The target is the bacterial tail terminator protein.

Target sequence: MTDLHDREAPDSEDFVVHWLAPLLRSATERETDDVLPFAVVQQISGDDDVDTGTAEDAIQVDWFDRARDGMEAAQRSKLTAREGHRRMLLLAHDLPAIEVSDGTTVGADYLTTTMKPTRMPYADEKIVRYVSRYRLGTSFVAAP

Starting binder: MSEKERLEKFLEELGELADFYRRHMLLAREFRERGLPVDEEEVREVKEMTERELERLIEKYFG

Predicted structure:
């Protein structure tokens, strides 16, 4: 493909949000009163390759949880983050094609882990944040 | 706390515990179906924690 007529890199954030939906609530930003556990999906960098019609995006997922049911926030959040990371590993194994919010179908070409879930500081002491990062490869889709 | 309020709160907490358990066990099953490695110690720990928490909930509301 020598140009990008009517094709563009897909919305990787929305793709990952759709992938995580069966496991837990997620979005590209968190609201204060959202039910925990919760995941925030952000693209933190990316590269498009117009010659191959592919994109490689750096995706960060923040996993949030709190103390509940006799578990301290750190304990519960660690389990949530490990569970979420396993869901991402299923993405890497299955390489699904998913219809995202704008009606396009996005397929994963590969997903690799660049940072396993790691606890990070968070302003609200009642909530524990874990962060993981991935490299997600996708192919260009028809522009909406 | 009325008997109705106590039951409603118990069911709410039980529902959350069940969701926590379901999420972990469903993912373990999905890994097994695909031949992917499962952390069996973590599966056991989640089962044990769920059992202990259920006992605690019963005691909390009906003990």

All structures and outcomes here come from comparing computed predictions, not from measurements.

The first candidate makes the change L26Y in the binder's first helix, where the leucine has no steady contact with the target. It is predicted to improve binding and becomes the reference, the design that further changes build on and are compared with. The tyrosine hydrogen bonds to target R87, and binder L27 now rests against that arginine too. The longer side chain and its hydroxyl probably reach a partner that leucine cannot.

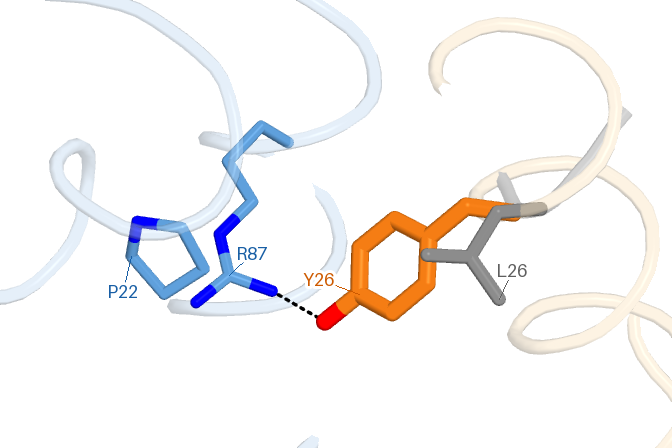
L26Y near target P22 and R87, with the old side chain in gray, the new one in orange and target residues in blue. Only one of the repeated predictions is pictured each time, with dashes for its possible hydrogen bonds; the discussion ignores those that don't recur across predictions.

F31R replaces a first-helix phenylalanine that lies against target R86 and L90. The candidate scores far below the reference. It cannot be placed on the target with confidence, plausibly because the change removes a nonpolar contact with L90 and brings a positive charge up to R86.

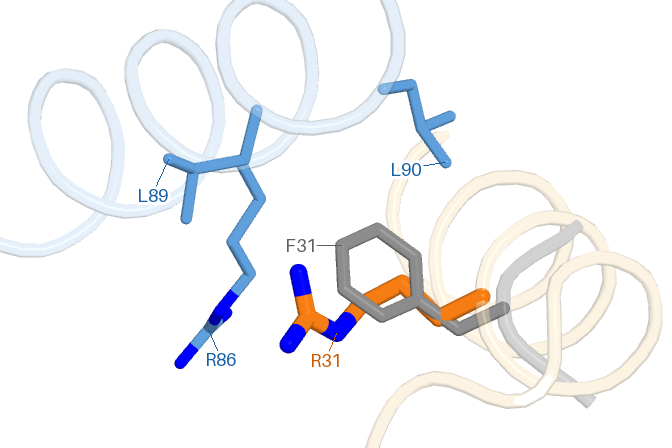
F31R laid onto the reference pose, with target R86, L89 and L90.

R23H+E42Y alters both helices. Binder R23 touches target L23 and P37 and forms a salt bridge with E83, while binder E42 pairs with target R82 and R86. Together the changes are predicted to destabilize the complex severely. No reliable arrangement emerges. Losing charge pairs on both helices is a likely cause, though the two effects cannot be separated.

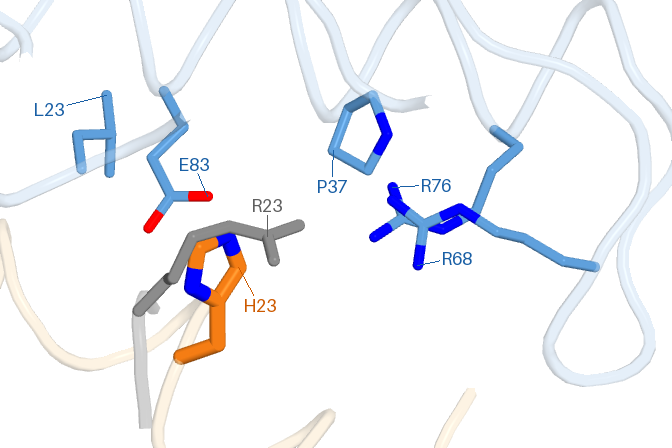
R23H with target L23, P37, R68, R76 and E83.

F20Q puts a polar amide in place of a first-helix ring that leans on target M71. This is predicted to weaken binding sharply. The binder's position becomes uncertain, which suggests that the ring's nonpolar surface helps to seat it.

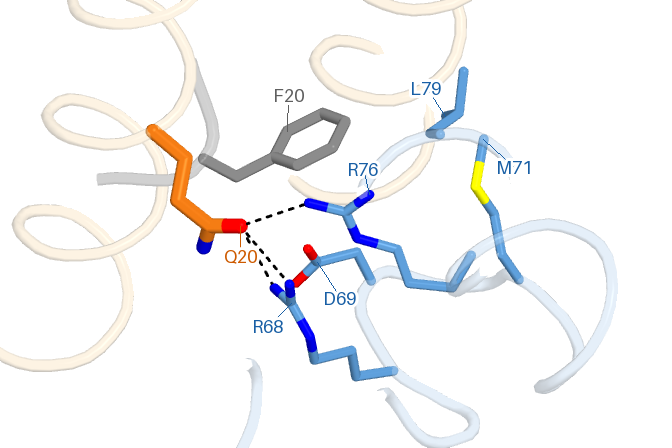
F20Q with target R68, D69, M71, R76 and L79.

F20E exchanges the same ring, still against target M71, for a negative charge. It scores far below the reference, again without a dependable pose. Target R68 and R76 are in the vicinity, but an acid apparently cannot stand in for hydrophobic packing here.

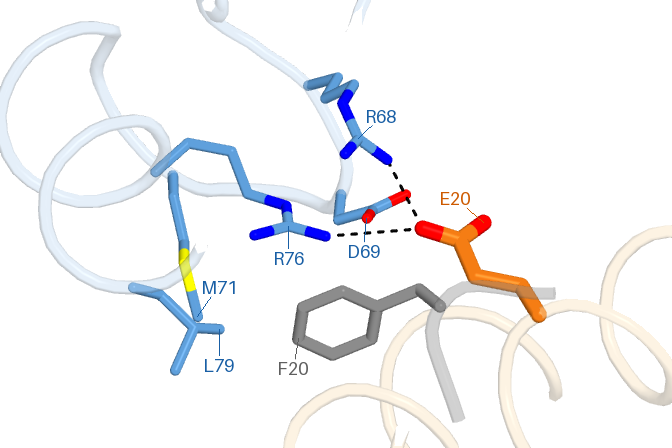
F20E with target R68, D69, M71, R76 and L79.

F31W+T50S enlarges the ring that meets target R86 and L90, and trims a second-helix threonine with no steady target contact. The candidate scores level with the reference and is not kept. Tryptophan retains both contacts and adds target L89, while the serine stays unengaged. Set beside F31R, this suggests that the patch suits an aromatic ring, with no evident reward for a larger one.

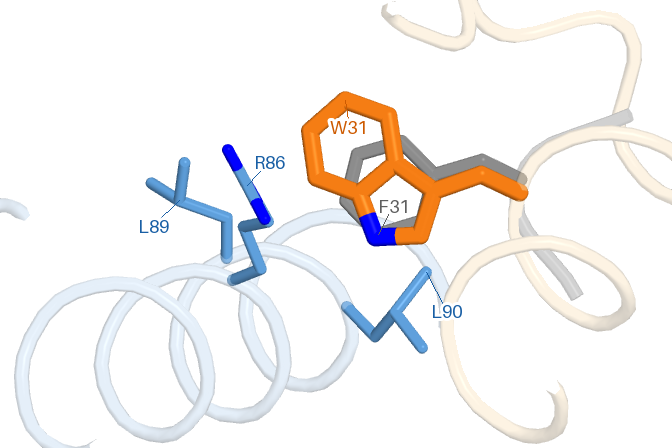
F31W with target R86, L89 and L90.

E16D shortens a first-helix acid that only grazes target R68 and D69. The change is predicted to strengthen binding and joins L26Y in the reference. Aspartate settles against R68 and forms a salt bridge, perhaps because the shorter chain holds its charge in a better place. Binder Y26 also packs against target R87, and binder E30 gains a salt bridge to it, so the benefit may not be purely local.

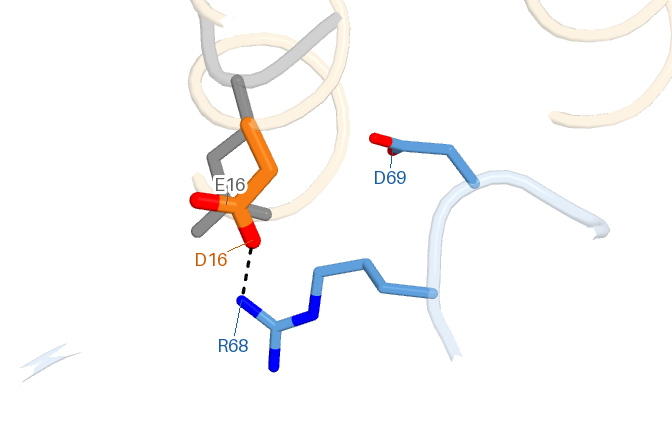
E16D with target R68 and D69.

F20Q returns on this updated reference, where the phenylalanine touches both M71 and L79 of the target. It is predicted to impair binding severely. Once more there is no trustworthy pose, so the added salt bridges seem unable to compensate for the missing ring.

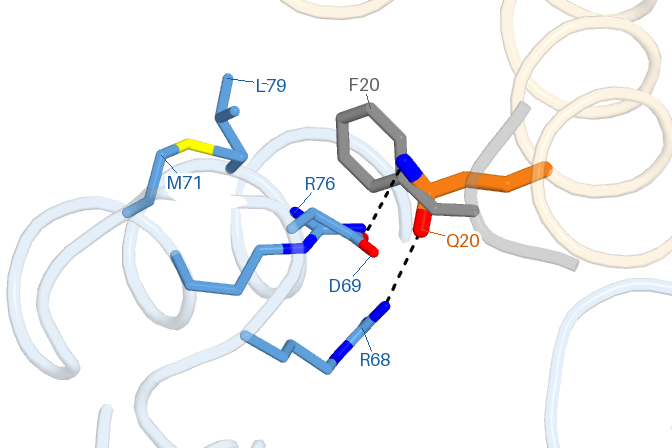
F20Q with target R68, D69, M71, R76 and L79.

E48R reverses the charge of a second-helix residue with no lasting target contact. Predicted binding is essentially unchanged, and the reference stays. The arginine finds no partner either, which probably explains the tolerance. A salt bridge appears between binder E12 and target R68 without evident benefit.

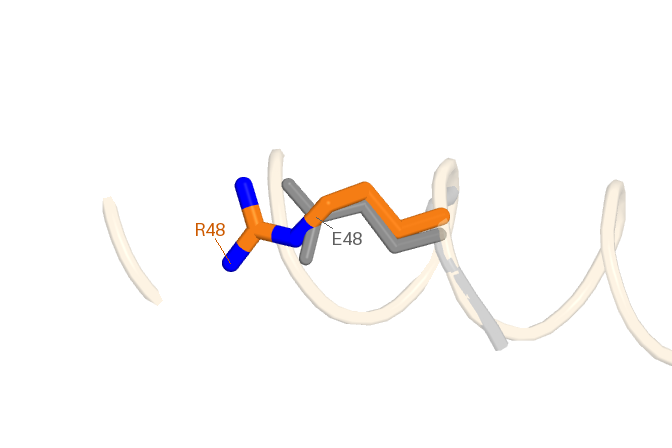
E48R, with no target residue close enough to draw.

Y26E replaces the tyrosine, which by now lies against target P22, L23 and R87 and hydrogen bonds to that arginine. The candidate scores far below the reference. Glutamate might seem a natural partner for R87, yet it makes no steady contact, and the bridge from binder D16 to target R68 disappears too. The site appears to favor a broad ring with a polar tip, which neither leucine nor glutamate offers.

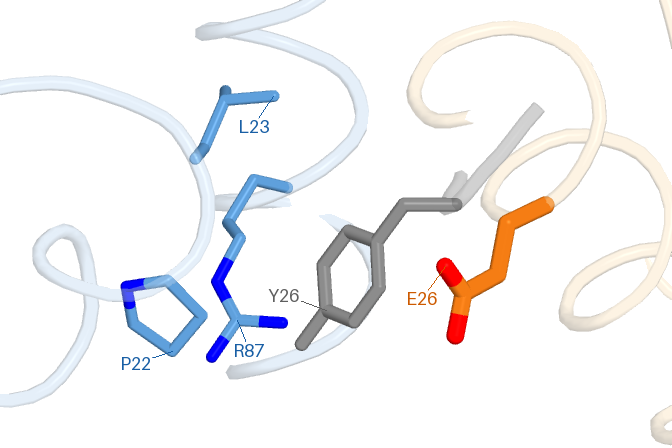
Y26E with target P22, L23 and R87.

L27F adds bulk to a first-helix leucine nestled among target L23, E83 and R87. It is predicted to destabilize the complex greatly. The ring still touches target L23 and R87 and reaches R86 and L90, but binder D16 loses target R68, and binder R22 loses its hydrogen bond to the backbone of target P22. The larger side chain may shift the helix, gaining contacts nearby at the expense of others.

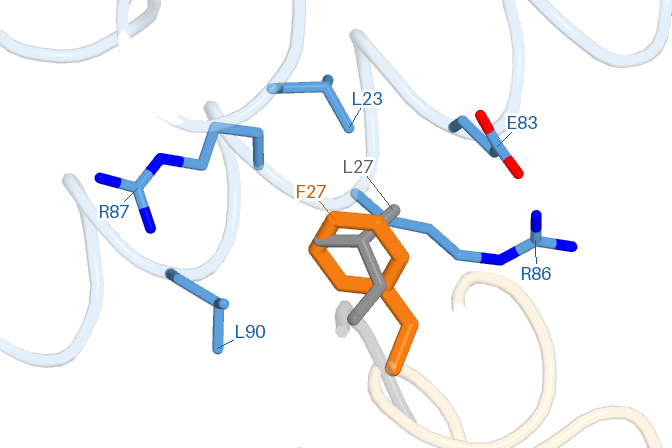
L27F with target L23, E83, R86, R87 and L90.

L17A+E53D shortens one residue on each helix, both of which touch target D69. The pair is predicted to improve binding and is carried into the reference. Binder A17 just brushes target R76, while binder D53 forms a salt bridge with it, despite lying near the like charge of target E72. Binder D16 and F20 also engage R76, and F20 leaves target M71. The smaller side chains may make room for this arginine, though neither change can be credited alone.

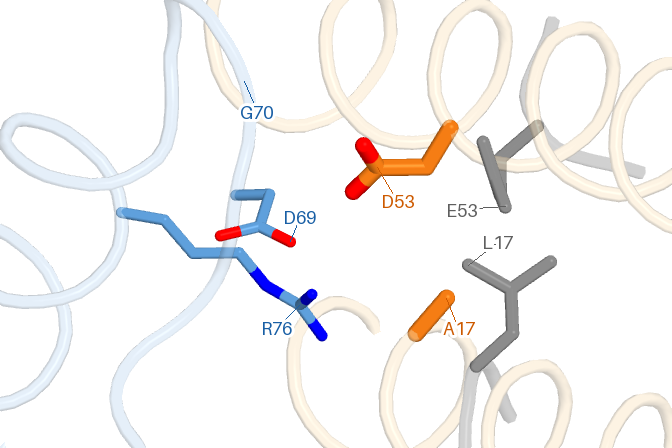
L17A+E53D with target D69, G70 and R76.

D16P removes an aspartate that now has salt bridges to target R68 and R76 and a backbone hydrogen bond with R76, and that sits near the negative target D65. The candidate scores about the same as the reference and is not adopted. Proline only skims target R66. The bridges may be worth less than they look, or relief from repulsion by D65 may offset their loss.

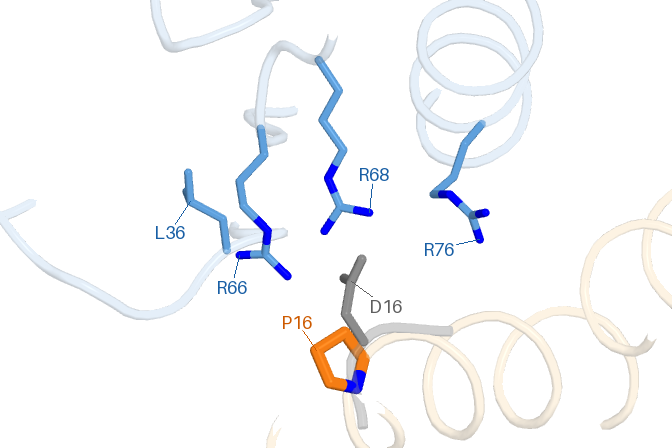
D16P with target L36, R66, R68 and R76.

E45A cuts back a second-helix glutamate that hydrogen bonds to target Q75. Predicted binding holds steady, and the reference keeps its glutamate. Alanine makes no regular contact, so that bond probably contributes little, as is common where water can satisfy both partners.

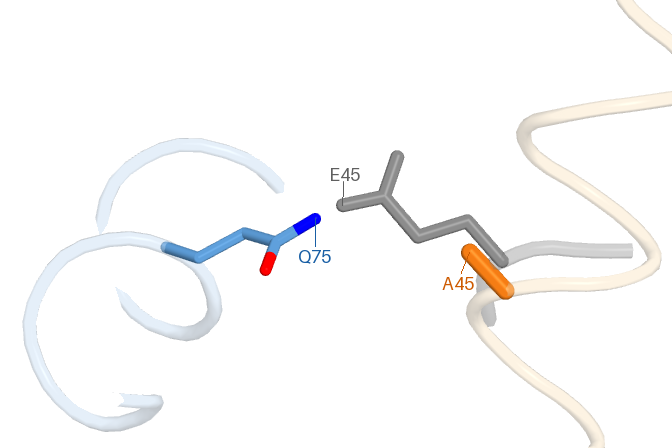
E45A with target Q75.

A17M+E42F enlarges the alanine that brushes target R76, and puts a ring in place of the glutamate that touches target L79 and pairs with R82 and R86. The combination is predicted to weaken binding. Methionine still hardly reaches R76, while phenylalanine keeps the L79 contact but loses the salt bridges. That loss is the likelier cause and would fit R23H+E42Y, although position 42 is not changed alone in either candidate.

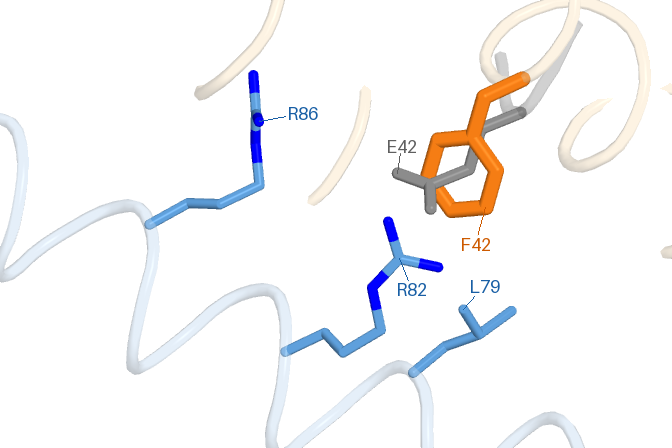
E42F with target L79, R82 and R86.

D16Q places a neutral amide where aspartate pairs with target R68 and R76. It scores on a par with the reference, which is retained. Glutamine rests against target R66 and hydrogen bonds to it. Along with the proline result, this suggests that position 16 does not need a charge once L17A+E53D is in place.

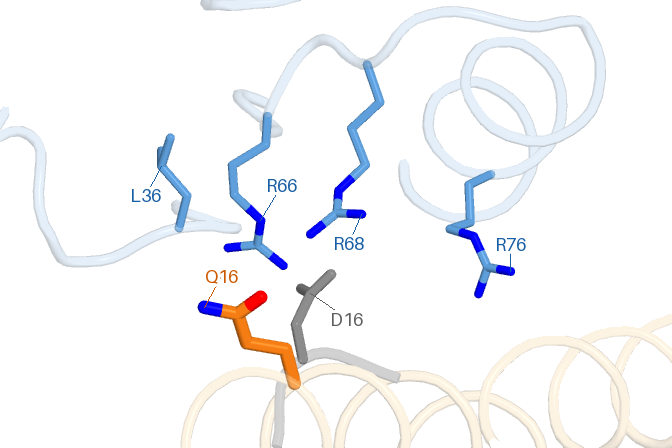
D16Q with target L36, R66, R68 and R76.

The best design overall carries E16D+L17A+L26Y+E53D. It scores far above the starting binder, and its interface is predicted with confidence.

Final binder: MSEKERLEKFLEELGDAADFYRRHMYLAREFRERGLPVDEEEVREVKEMTERDLERLIEKYFG

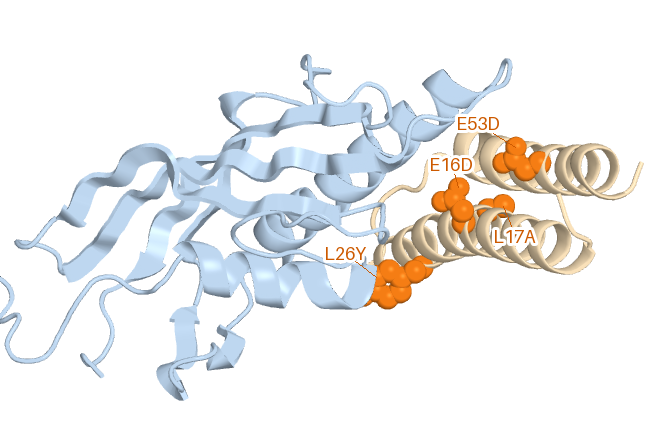
The whole final complex, with the target in pale blue, the binder in pale orange and the side chains changed from the start as orange spheres.

The predictions favor a binder whose first helix lays a row of well-fitted, largely nonpolar side chains on the target. That means phenylalanine at binder position 20 against target R76 and L79, tyrosine at 26 between target P22 and R87, leucine at 27 against target L23, R86 and R87, and an aromatic ring at 31 on target R86 and L90.

Around that row, they favor charges that complement an arginine-rich surface: binder E42 facing target R82 and R86, binder D53 with a small residue at 17 around target R76, and binder R23 opposite target E83. These preferences come from paired changes and are less certain. Binder positions 45, 48 and 50 tolerate the substitutions tried, as does 16 in the final design. The changes to avoid, by these predictions, are an amide or acid at 20, an acid at 26, a bulky ring at 27, a positive charge at 31 and, probably, trading the acid at 42 for an aromatic side chain.